Engineer: The target is a putative tRNA adenosine deaminase-associated protein from Actinomycetota: MTYFAAVVTRSGHRWRTAEADLTGCESLADLGDIVGDTVGDVRLLLIEQDDEYAAIVRLDAGDDEPRAFLTDGHSADAYPLAAVVAEELTEIGTDDLADDEDAPPAHDSAPFGDAGIVADLGTDADGLLALCEHEGTLPVDVLFAVCEKAGCGEAFEELRG

The starting design is an 88-residue minibinder: SKEIKYAERALERELRQKLVQEVIDKKRPEINEYLKKKYGKSGSKKDEIKARHVRKQIVRGIIRDFRKKHGKPIRRFARKYVRKLFSQ

Backbone model:
Amino acid sequence: MTYFAAVVTRSGHRWRTAEADLTGCESLADLGDIVGDTVGDVRLLLIEQDDEYAAIVRLDAGDDEPRAFLTDGHSADAYPLAAVVAEELTEIGTDDLADDEDAPPAHDSAPFGDAGIVADLGTDADGLLALCEHEGTLPVDVLFAVCEKAGCGEAFEELRG
Amino acid sequence: SKEIKYAERALERELRQKLVQEVIDKKRPEINEYLKKKYGKSGSKKDEIKARHVRKQIVRGIIRDFRKKHGKPIRRFARKYVRKLFSQ
């Protein structure tokens, strides 16, 4: 399975982007280490896979714990990388999913995690959720919209595009 | 330049999203009927969750088919339009 992953960091007024290799990441903390090894006051790891989901992991300078957001919680059932992102997040509706009959999915398709993860960068929680819930919007387009509001749209396009 | 390339891709994304949404909207009644018949009997939470996942898969298929058929014409249009704007 192939994925797209990028570290996007801000220092002062300048954004930098670079592709990331997530080989060996088995926990949200490991993903946090990927961004923690970079320089910047805002540090994001952006992930997209198979037009099925996107994820945002964030660990700013001075933060102790990474924050994460996943556009589609059900993707954690099918994608090991999405499961890594979702591992330590509070699951929405998990108790309802435990009512079992025939092989029910472990996770709802709704967005999952910290919906406010980029609120300070121009996409508040309601806006991020609306992007994810819009049927015609691909997971990667959620990332492009977030980057555009944050001011790193050109840098992200150069890398992903 | 990087600015021109970004503008081309941004317009391409916007056009694709708008045009494929029209296809999704036209198909939505059929999708709703199919999912109601398949998953709508008891109103159980399990069936609602499954229906949401299946709806996402159906819509993703529509988007993929749309890109396969129309992606190149949309990209050509977006490039031509943006080049005209930046031709000086």
């Amino acid at each position: 399975m192939t994925y797209f992953a990028a570290v996007v960091t801000r220092s002062g007024h300048r954004w930098r982007t670079a592709e990331a290799d997530l080989t060996g990441c088995e926990s949200l903390a490991d993903l946090g280490d990927i961004v923690g090894d970079t320089v910047g006051d805002v540090r994001l790891l952006l992930i997209e896979q198979d037009d099925e989901y996107a994820a945002i992991v964030r660990l700013d300078a001075g933060d102790d714990e990474p924050r994460a957001f996943l556009t589609d919680g059900h993707s954690a059932d099918a994608y090991p990388l999405a499961a890594v992102v979702a591992e330590e997040l509070t699951e929405i509706g998990t108790d309802d999913l435990a009512d079992d009959e025939d092989a029910p999915p472990a996770h709802d398709s709704a967005p999952f995690g910290d919906a406010g993860i980029v609120a300070d960068l121009g996409t508040d929680a309601d806006g991020l959720l609306a992007l994810c819930e819009h049927e015609g919007t691909l997971p990667v387009d959620v990332l492009f919209a977030v980057c555009e509001k944050a001011g790193c749209g050109e840098a992200f396009e150069e890398l992903r595009g | 330049s990087k600015e021109i390339k970004y503008a081309e891709r941004a317009l391409e994304r916007e056009l694709r999203q708008k045009l494929v949404q029209e296809v999704i909207d036209k198909k939505r009644p059929e999708i709703n009927e199919y999912l109601k018949k398949k998953y709508g009997k008891s109103g159980s939470k399990k069936d609602e969750i499954k229906a949401r996942h299946v709806r996402k898969q159906i819509v993703r298929g529509i988007i993929r088919d749309f890109r396969k058929k129309h992606g190149k014409p949309i990209r050509r249009f977006a490039r031509k339009y943006v080049r005209k704007l930046f031709s000086q």

What is the site like?

Analyst: It is largely acidic. The binder's first helix runs past target residues Glu135, Asp141, Phe144 and Glu157, while its second meets Asp51, Glu52, Asp72, Asp108, Glu135 and Leu138. All structures and outcomes here are computed, not measured, so real binding may differ.

Engineer: Weaker or stronger: the binder with Asn32Asp?

Analyst: Neither, by prediction. This first-helix position makes no stable contact with the target as Asn or Asp, so the added charge has no partner. The starting design remains the current lead.

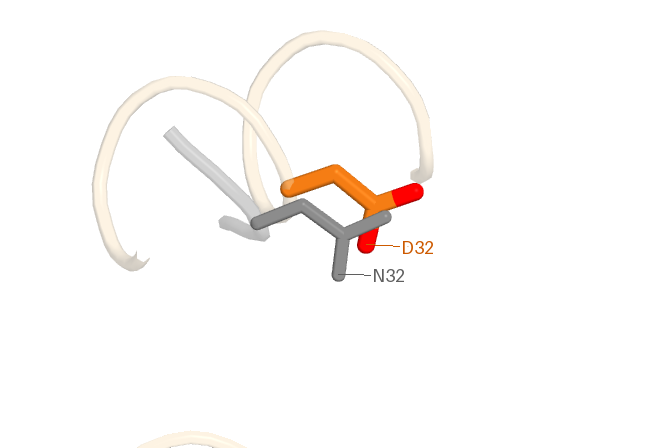
Asn32Asp, with no target residue near enough to draw; close-ups show old side chains in gray, new ones in orange and target residues in blue. In every panel, a dashed line is a polar contact in that particular model; the discussion ignores those that don't recur across predictions.

Engineer: Does binding get worse or better with Ala10Lys+Arg64Asp?

Analyst: Better, the prediction says, and this mutant becomes the current lead. In the first helix, Ala10 had no lasting contact, whereas Lys10 forms a salt bridge with the target's Glu148. In the second, Arg64 gives up a salt bridge to Glu52 and a hydrogen bond to Asp50's backbone, and Asp64 sits near the like-charged Asp51. The lysine looks the likelier help, but the edits come together, so neither can take the credit.

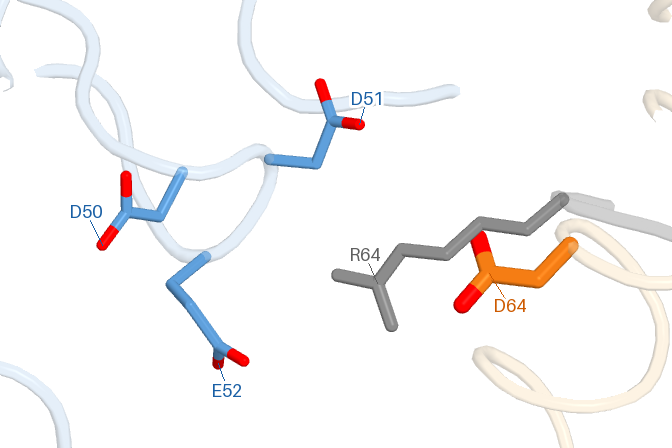
Arg64Asp beside target residues Asp50, Asp51 and Glu52.

Engineer: Would Arg55Ala bind any differently from the current lead?

Analyst: Yes, far more weakly in the model. Arg55, on the second helix, pairs with the target's Glu135, and alanine has neither the reach nor the charge to do so. Some first-helix contacts fade too, suggesting that this salt bridge helps seat the whole binder.

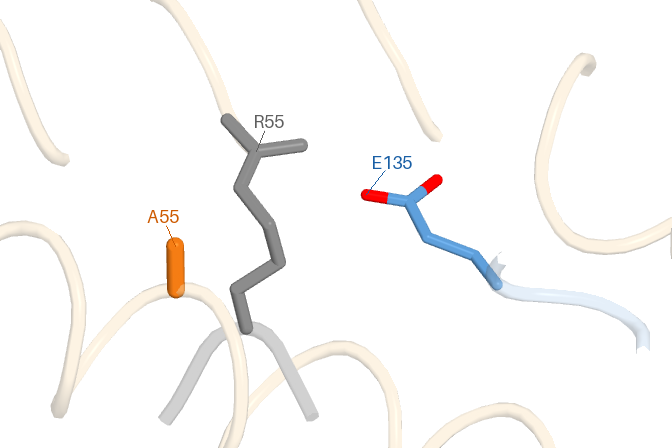
Arg55Ala with the target's Glu135.

Engineer: After Lys10Asn, does the binder attach better than before?

Analyst: No, it is predicted to attach less well. The short, neutral asparagine only grazes the target's Phe144 and Glu148, and the salt bridge is gone. That supports a long, positive side chain here, so Lys10 stays.

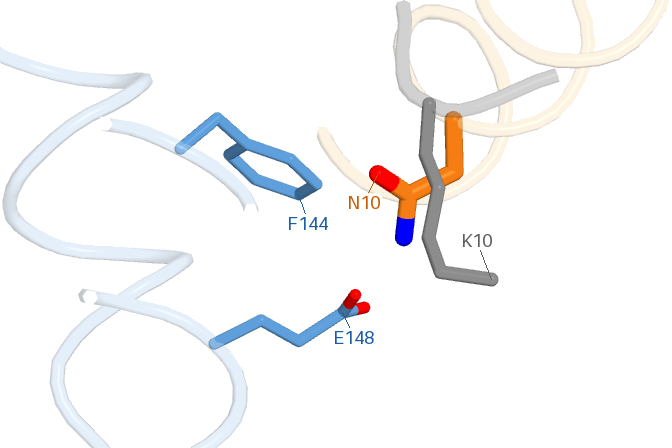
Lys10Asn near target residues Phe144 and Glu148.

Engineer: Is Arg52Ser+His53Leu weaker or stronger?

Analyst: Neither, as modelled. On the second helix, Ser52 loses arginine's salt bridge to the target's Asp108, while Leu53 still rests against His74 without histidine's hydrogen bond. The binder's Arg60 gains a salt bridge to Asp51, which may compensate. The pair is not kept.

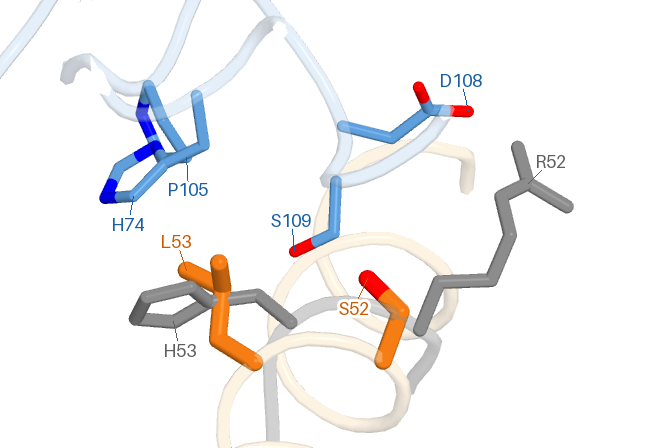
Arg52Ser+His53Leu among target residues His74, Pro105, Asp108 and Ser109.

Engineer: Is binding worse or better with Lys45Arg?

Analyst: Most likely neither, going by the prediction. Lys45, in the second helix, only brushes the target's Asp96, and arginine finds no regular partner. Exchanging positive residues at the fringe seems to matter little.

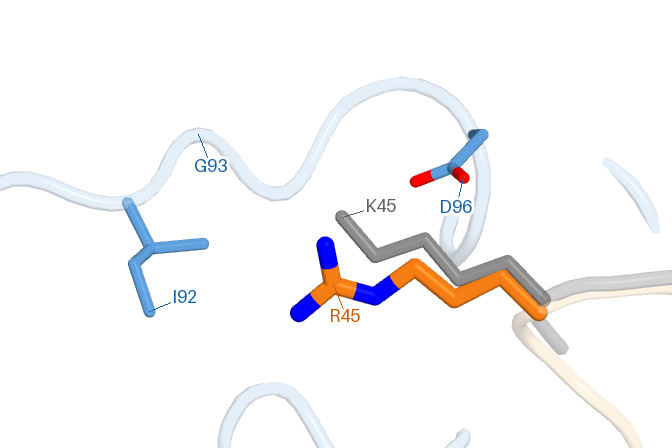
Lys45Arg near target residues Ile92, Gly93 and Asp96.

Engineer: Would Arg9Asn change how the binder holds the target?

Analyst: No, essentially no change is expected. Arg9, in the first helix, has a salt bridge to the target's Glu157 and a hydrogen bond to Gly161's backbone. Asparagine loses both but hydrogen-bonds to Glu157, which may be enough. The current lead stands.

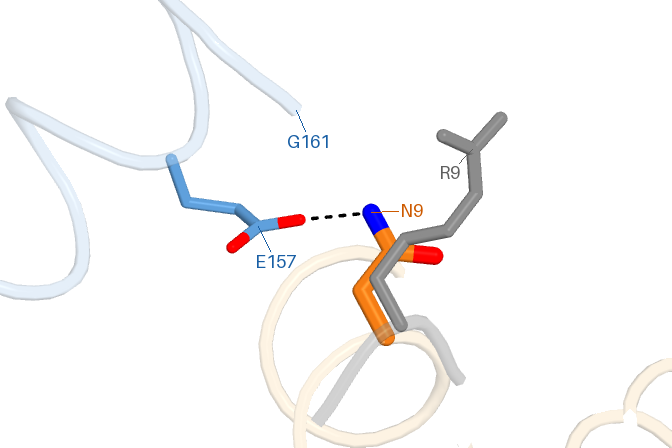
Arg9Asn with target residues Glu157 and Gly161.

Engineer: Does the binder attach better after Lys50Asn+Lys56Ile?

Analyst: No, less well in the prediction, so both second-helix lysines stay. Asn50 loses lysine's contact with the target's Pro104. Ile56 hardly reaches Asp72 or Ser109, where lysine made a salt bridge and a backbone hydrogen bond respectively. Losing those polar links is a plausible cause, though this mutant cannot separate the edits.

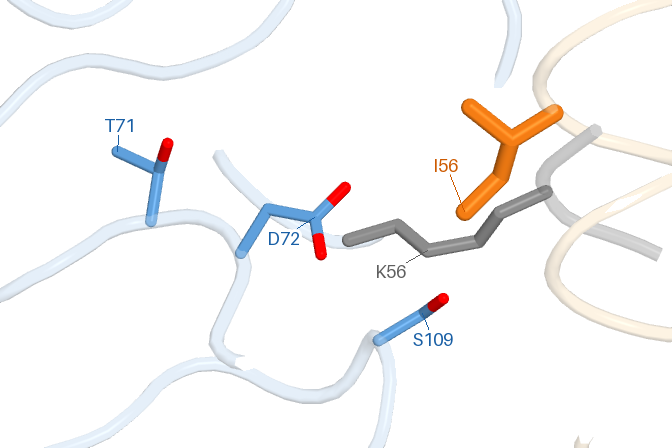
Lys56Ile near target residues Thr71, Asp72 and Ser109.

Engineer: Weaker or stronger with Lys2Asn?

Analyst: Neither, computationally. Lys2 forms a salt bridge with the target's Glu158, and asparagine lies against Glu154 instead. A charge pair at the tip of a helix is probably exposed to water and worth little. The edit is not carried forward.

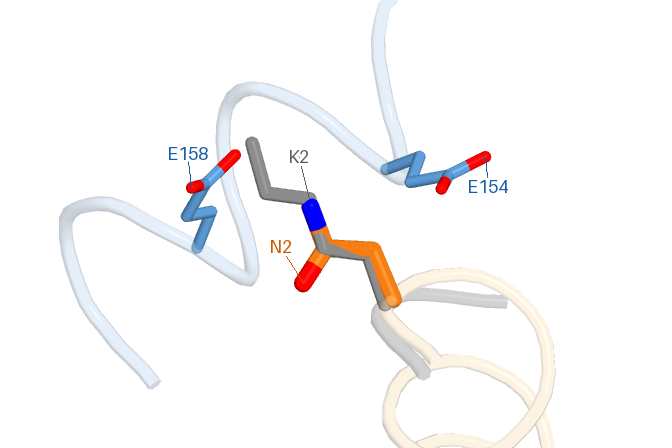
Lys2Asn with target residues Glu154 and Glu158.

Engineer: Does Arg60Lys make binding worse or better?

Analyst: Neither, the model suggests. Lysine preserves this second-helix position's salt bridge with the target's Glu52, and also touches Asp51 and hydrogen-bonds to Asp50's backbone. Either positive side chain seems to suit this acidic cluster, and Arg60 stays.

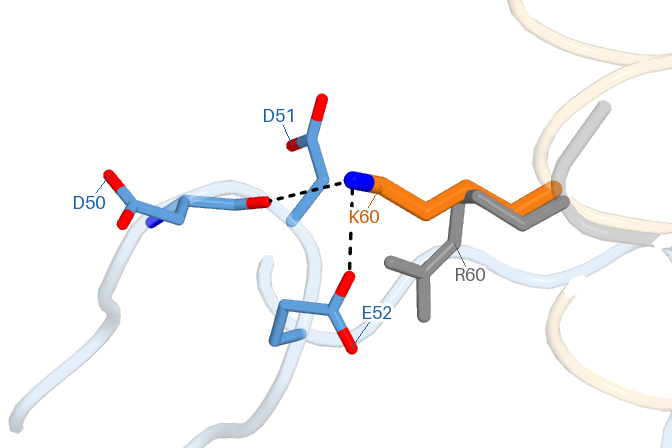
Arg60Lys beside target residues Asp50, Asp51 and Glu52.

Engineer: Would the Gln17Arg mutant bind any differently?

Analyst: No, its predicted binding is much the same. Gln17, in the first helix, hydrogen-bonds to the target's Asp141. Arginine leans on His134 instead of pairing with that aspartate, so the extra charge gains no salt bridge. The current lead is unchanged.

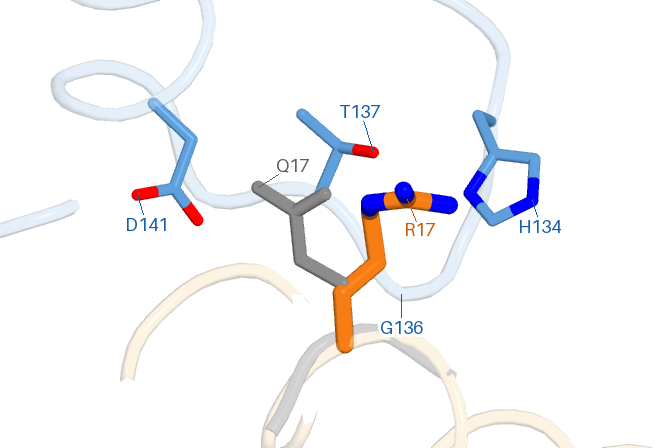
Gln17Arg among target residues His134, Gly136, Thr137 and Asp141.

Engineer: After Ile63Phe, does the binder attach better?

Analyst: No, it is expected to attach far less well, and Ile63 stays. Both side chains lie against the target's Gly136 and Leu138, so the local contacts don't explain the drop. Contacts shift along the first helix, which could mean that the bulkier ring on the second helix pushes the binder out of position.

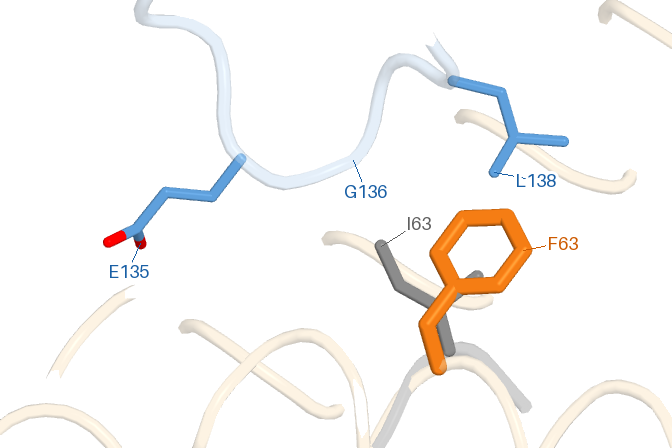
Ile63Phe against target residues Glu135, Gly136 and Leu138.

Engineer: Weaker or stronger: the binder with Gln17Ile?

Analyst: Stronger, by prediction, and it becomes the current lead. Isoleucine gives up the hydrogen bond to the target's Asp141 but still sits against that residue, while the binder's Arg13 gains contact with Asp141 and Arg60 with Asp51. A compact, nonpolar side chain may fit here better than the flexible, polar glutamine or arginine.

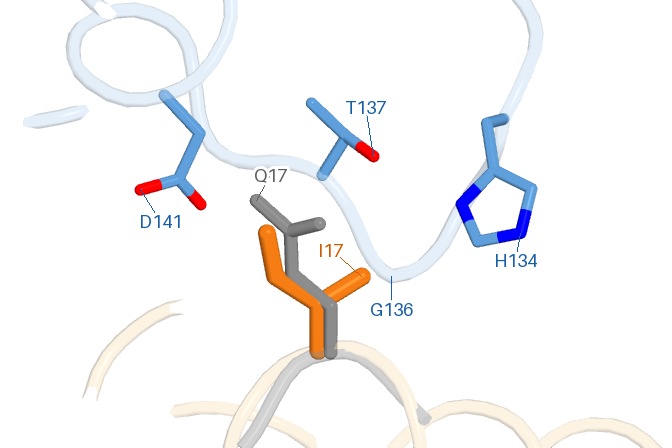
Gln17Ile among target residues His134, Gly136, Thr137 and Asp141.

Engineer: Does binding get worse or better with Glu3His?

Analyst: Most likely neither, as computed. Glu3, near the start of the first helix, scarcely meets the target's Glu154. His3 has a backbone hydrogen bond to it, but that brings no evident benefit, and Glu3 is retained.

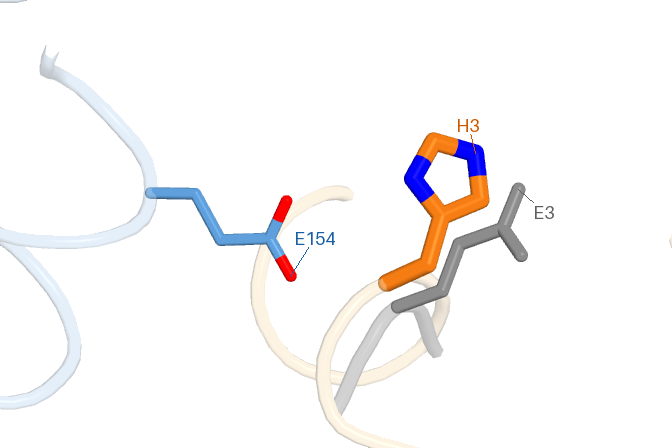
Glu3His near the target's Glu154.

Engineer: Would Ile24Glu bind any differently from the current lead?

Analyst: Yes, more weakly in the model, so Ile24 stays. This first-helix residue rests on the target's Glu135, and glutamate puts a negative charge beside that acid. It gains a hydrogen bond to Gly136's backbone, but the binder's Gln21 loses its own. Repulsion probably tips the balance.

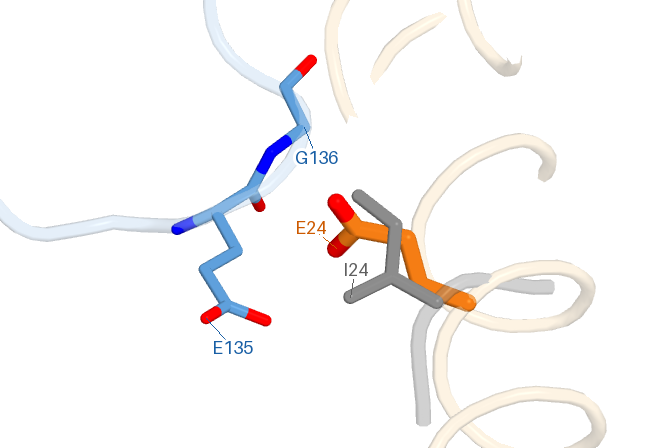
Ile24Glu beside target residues Glu135 and Gly136.

Engineer: Does the binder attach better after Arg9Leu?

Analyst: No, about as before, according to the prediction. In the current lead, Arg9 only skims the target's Glu157 and Gly161, and leucine simply lies against Glu157. With asparagine also tolerated, this position appears undemanding. Arg9 remains.

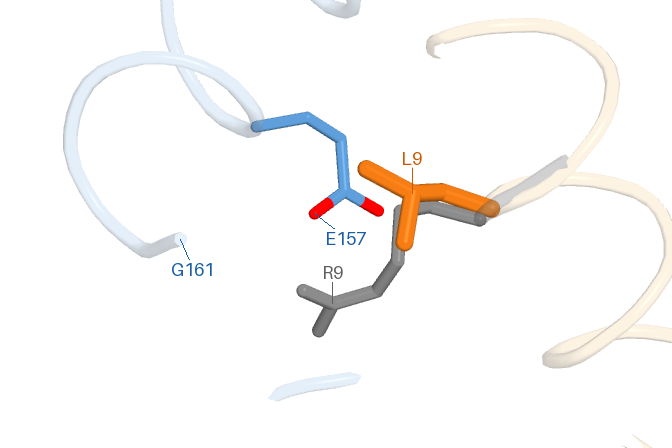
Arg9Leu with target residues Glu157 and Gly161.

Engineer: Is Tyr6Val+Val59Arg weaker or stronger?

Analyst: Weaker, as modelled, and neither edit is kept. In the first helix, Val6 still touches the target's Glu154 and Glu157 but loses tyrosine's contacts with Phe144 and Gly153 and its hydrogen bond to Glu148. In the second, Arg59 lies against Glu135 as valine did and hydrogen-bonds to its backbone, but the binder's Arg55 loses its salt bridge there. Lys2 loses its bridge to Glu158 too. Either edit, or both, could be responsible.

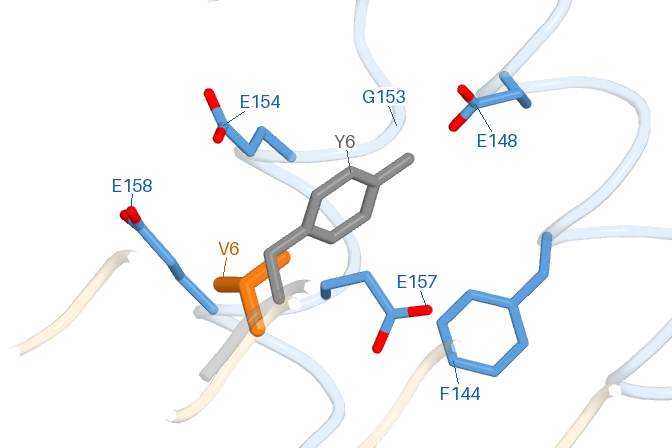
Tyr6Val among target residues Phe144, Glu148, Gly153, Glu154, Glu157 and Glu158.

Engineer: Is binding worse or better with Gln21Leu?

Analyst: Neither is predicted, so Gln21 stays. Leucine keeps this first-helix position's contact with the target's His134 but cannot make the hydrogen bond to Gly136's backbone. The binder's Ile17 gains contact with Gly136 and Thr137, perhaps offsetting the loss.

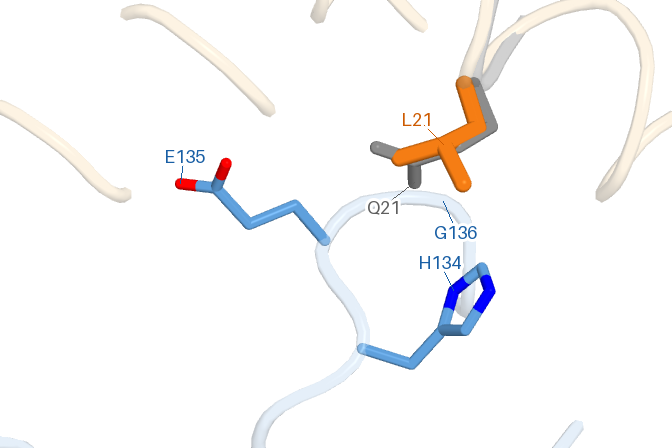
Gln21Leu near target residues His134, Glu135 and Gly136.

Engineer: Which design comes out best overall?

Analyst: The one carrying Ala10Lys+Gln17Ile+Arg64Asp, which is predicted to bind far better than the start, with a confidently modelled interface: SKEIKYAERKLERELRIKLVQEVIDKKRPEINEYLKKKYGKSGSKKDEIKARHVRKQIVRGIIDDFRKKHGKPIRRFARKYVRKLFSQ

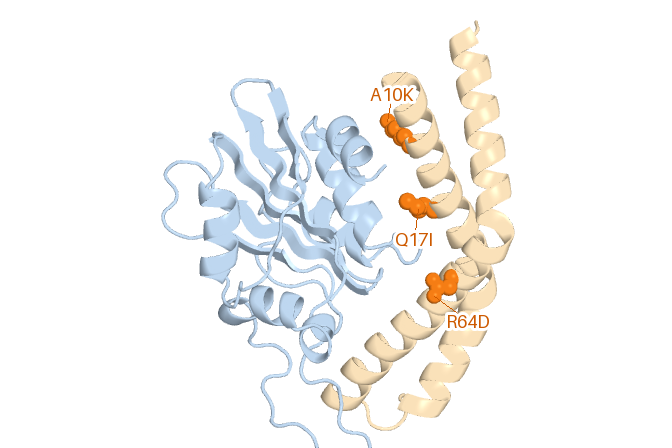
The final complex, with the target pale blue, the binder pale orange and the side chains that differ from the start as orange spheres.

Engineer: What does this target want from a binder?

Analyst: The predictions favor long, positive side chains placed to reach particular target acids, above all Arg55 for Glu135 and Lys10 for Glu148. Lys56 at Asp72 and Tyr6 against Phe144 also look worth keeping, though each is changed only alongside another edit. Position 60 takes arginine or lysine for Glu52. Binder residues Arg13, Arg16, Arg28 and Arg67 form further salt bridges whose worth is untested.

Among these charges, the predictions favor compact, nonpolar residues: Ile17 against the target's Asp141, Ile24 against Glu135, and Ile63 against Gly136 and Leu138. Binder positions 2, 3, 9, 21, 32 and 45 tolerate the changes tried, as do 52 and 53 together. What the predictions argue against is removing the charge at 10 or 55, placing an acid at 24, or putting a bulky ring at 63.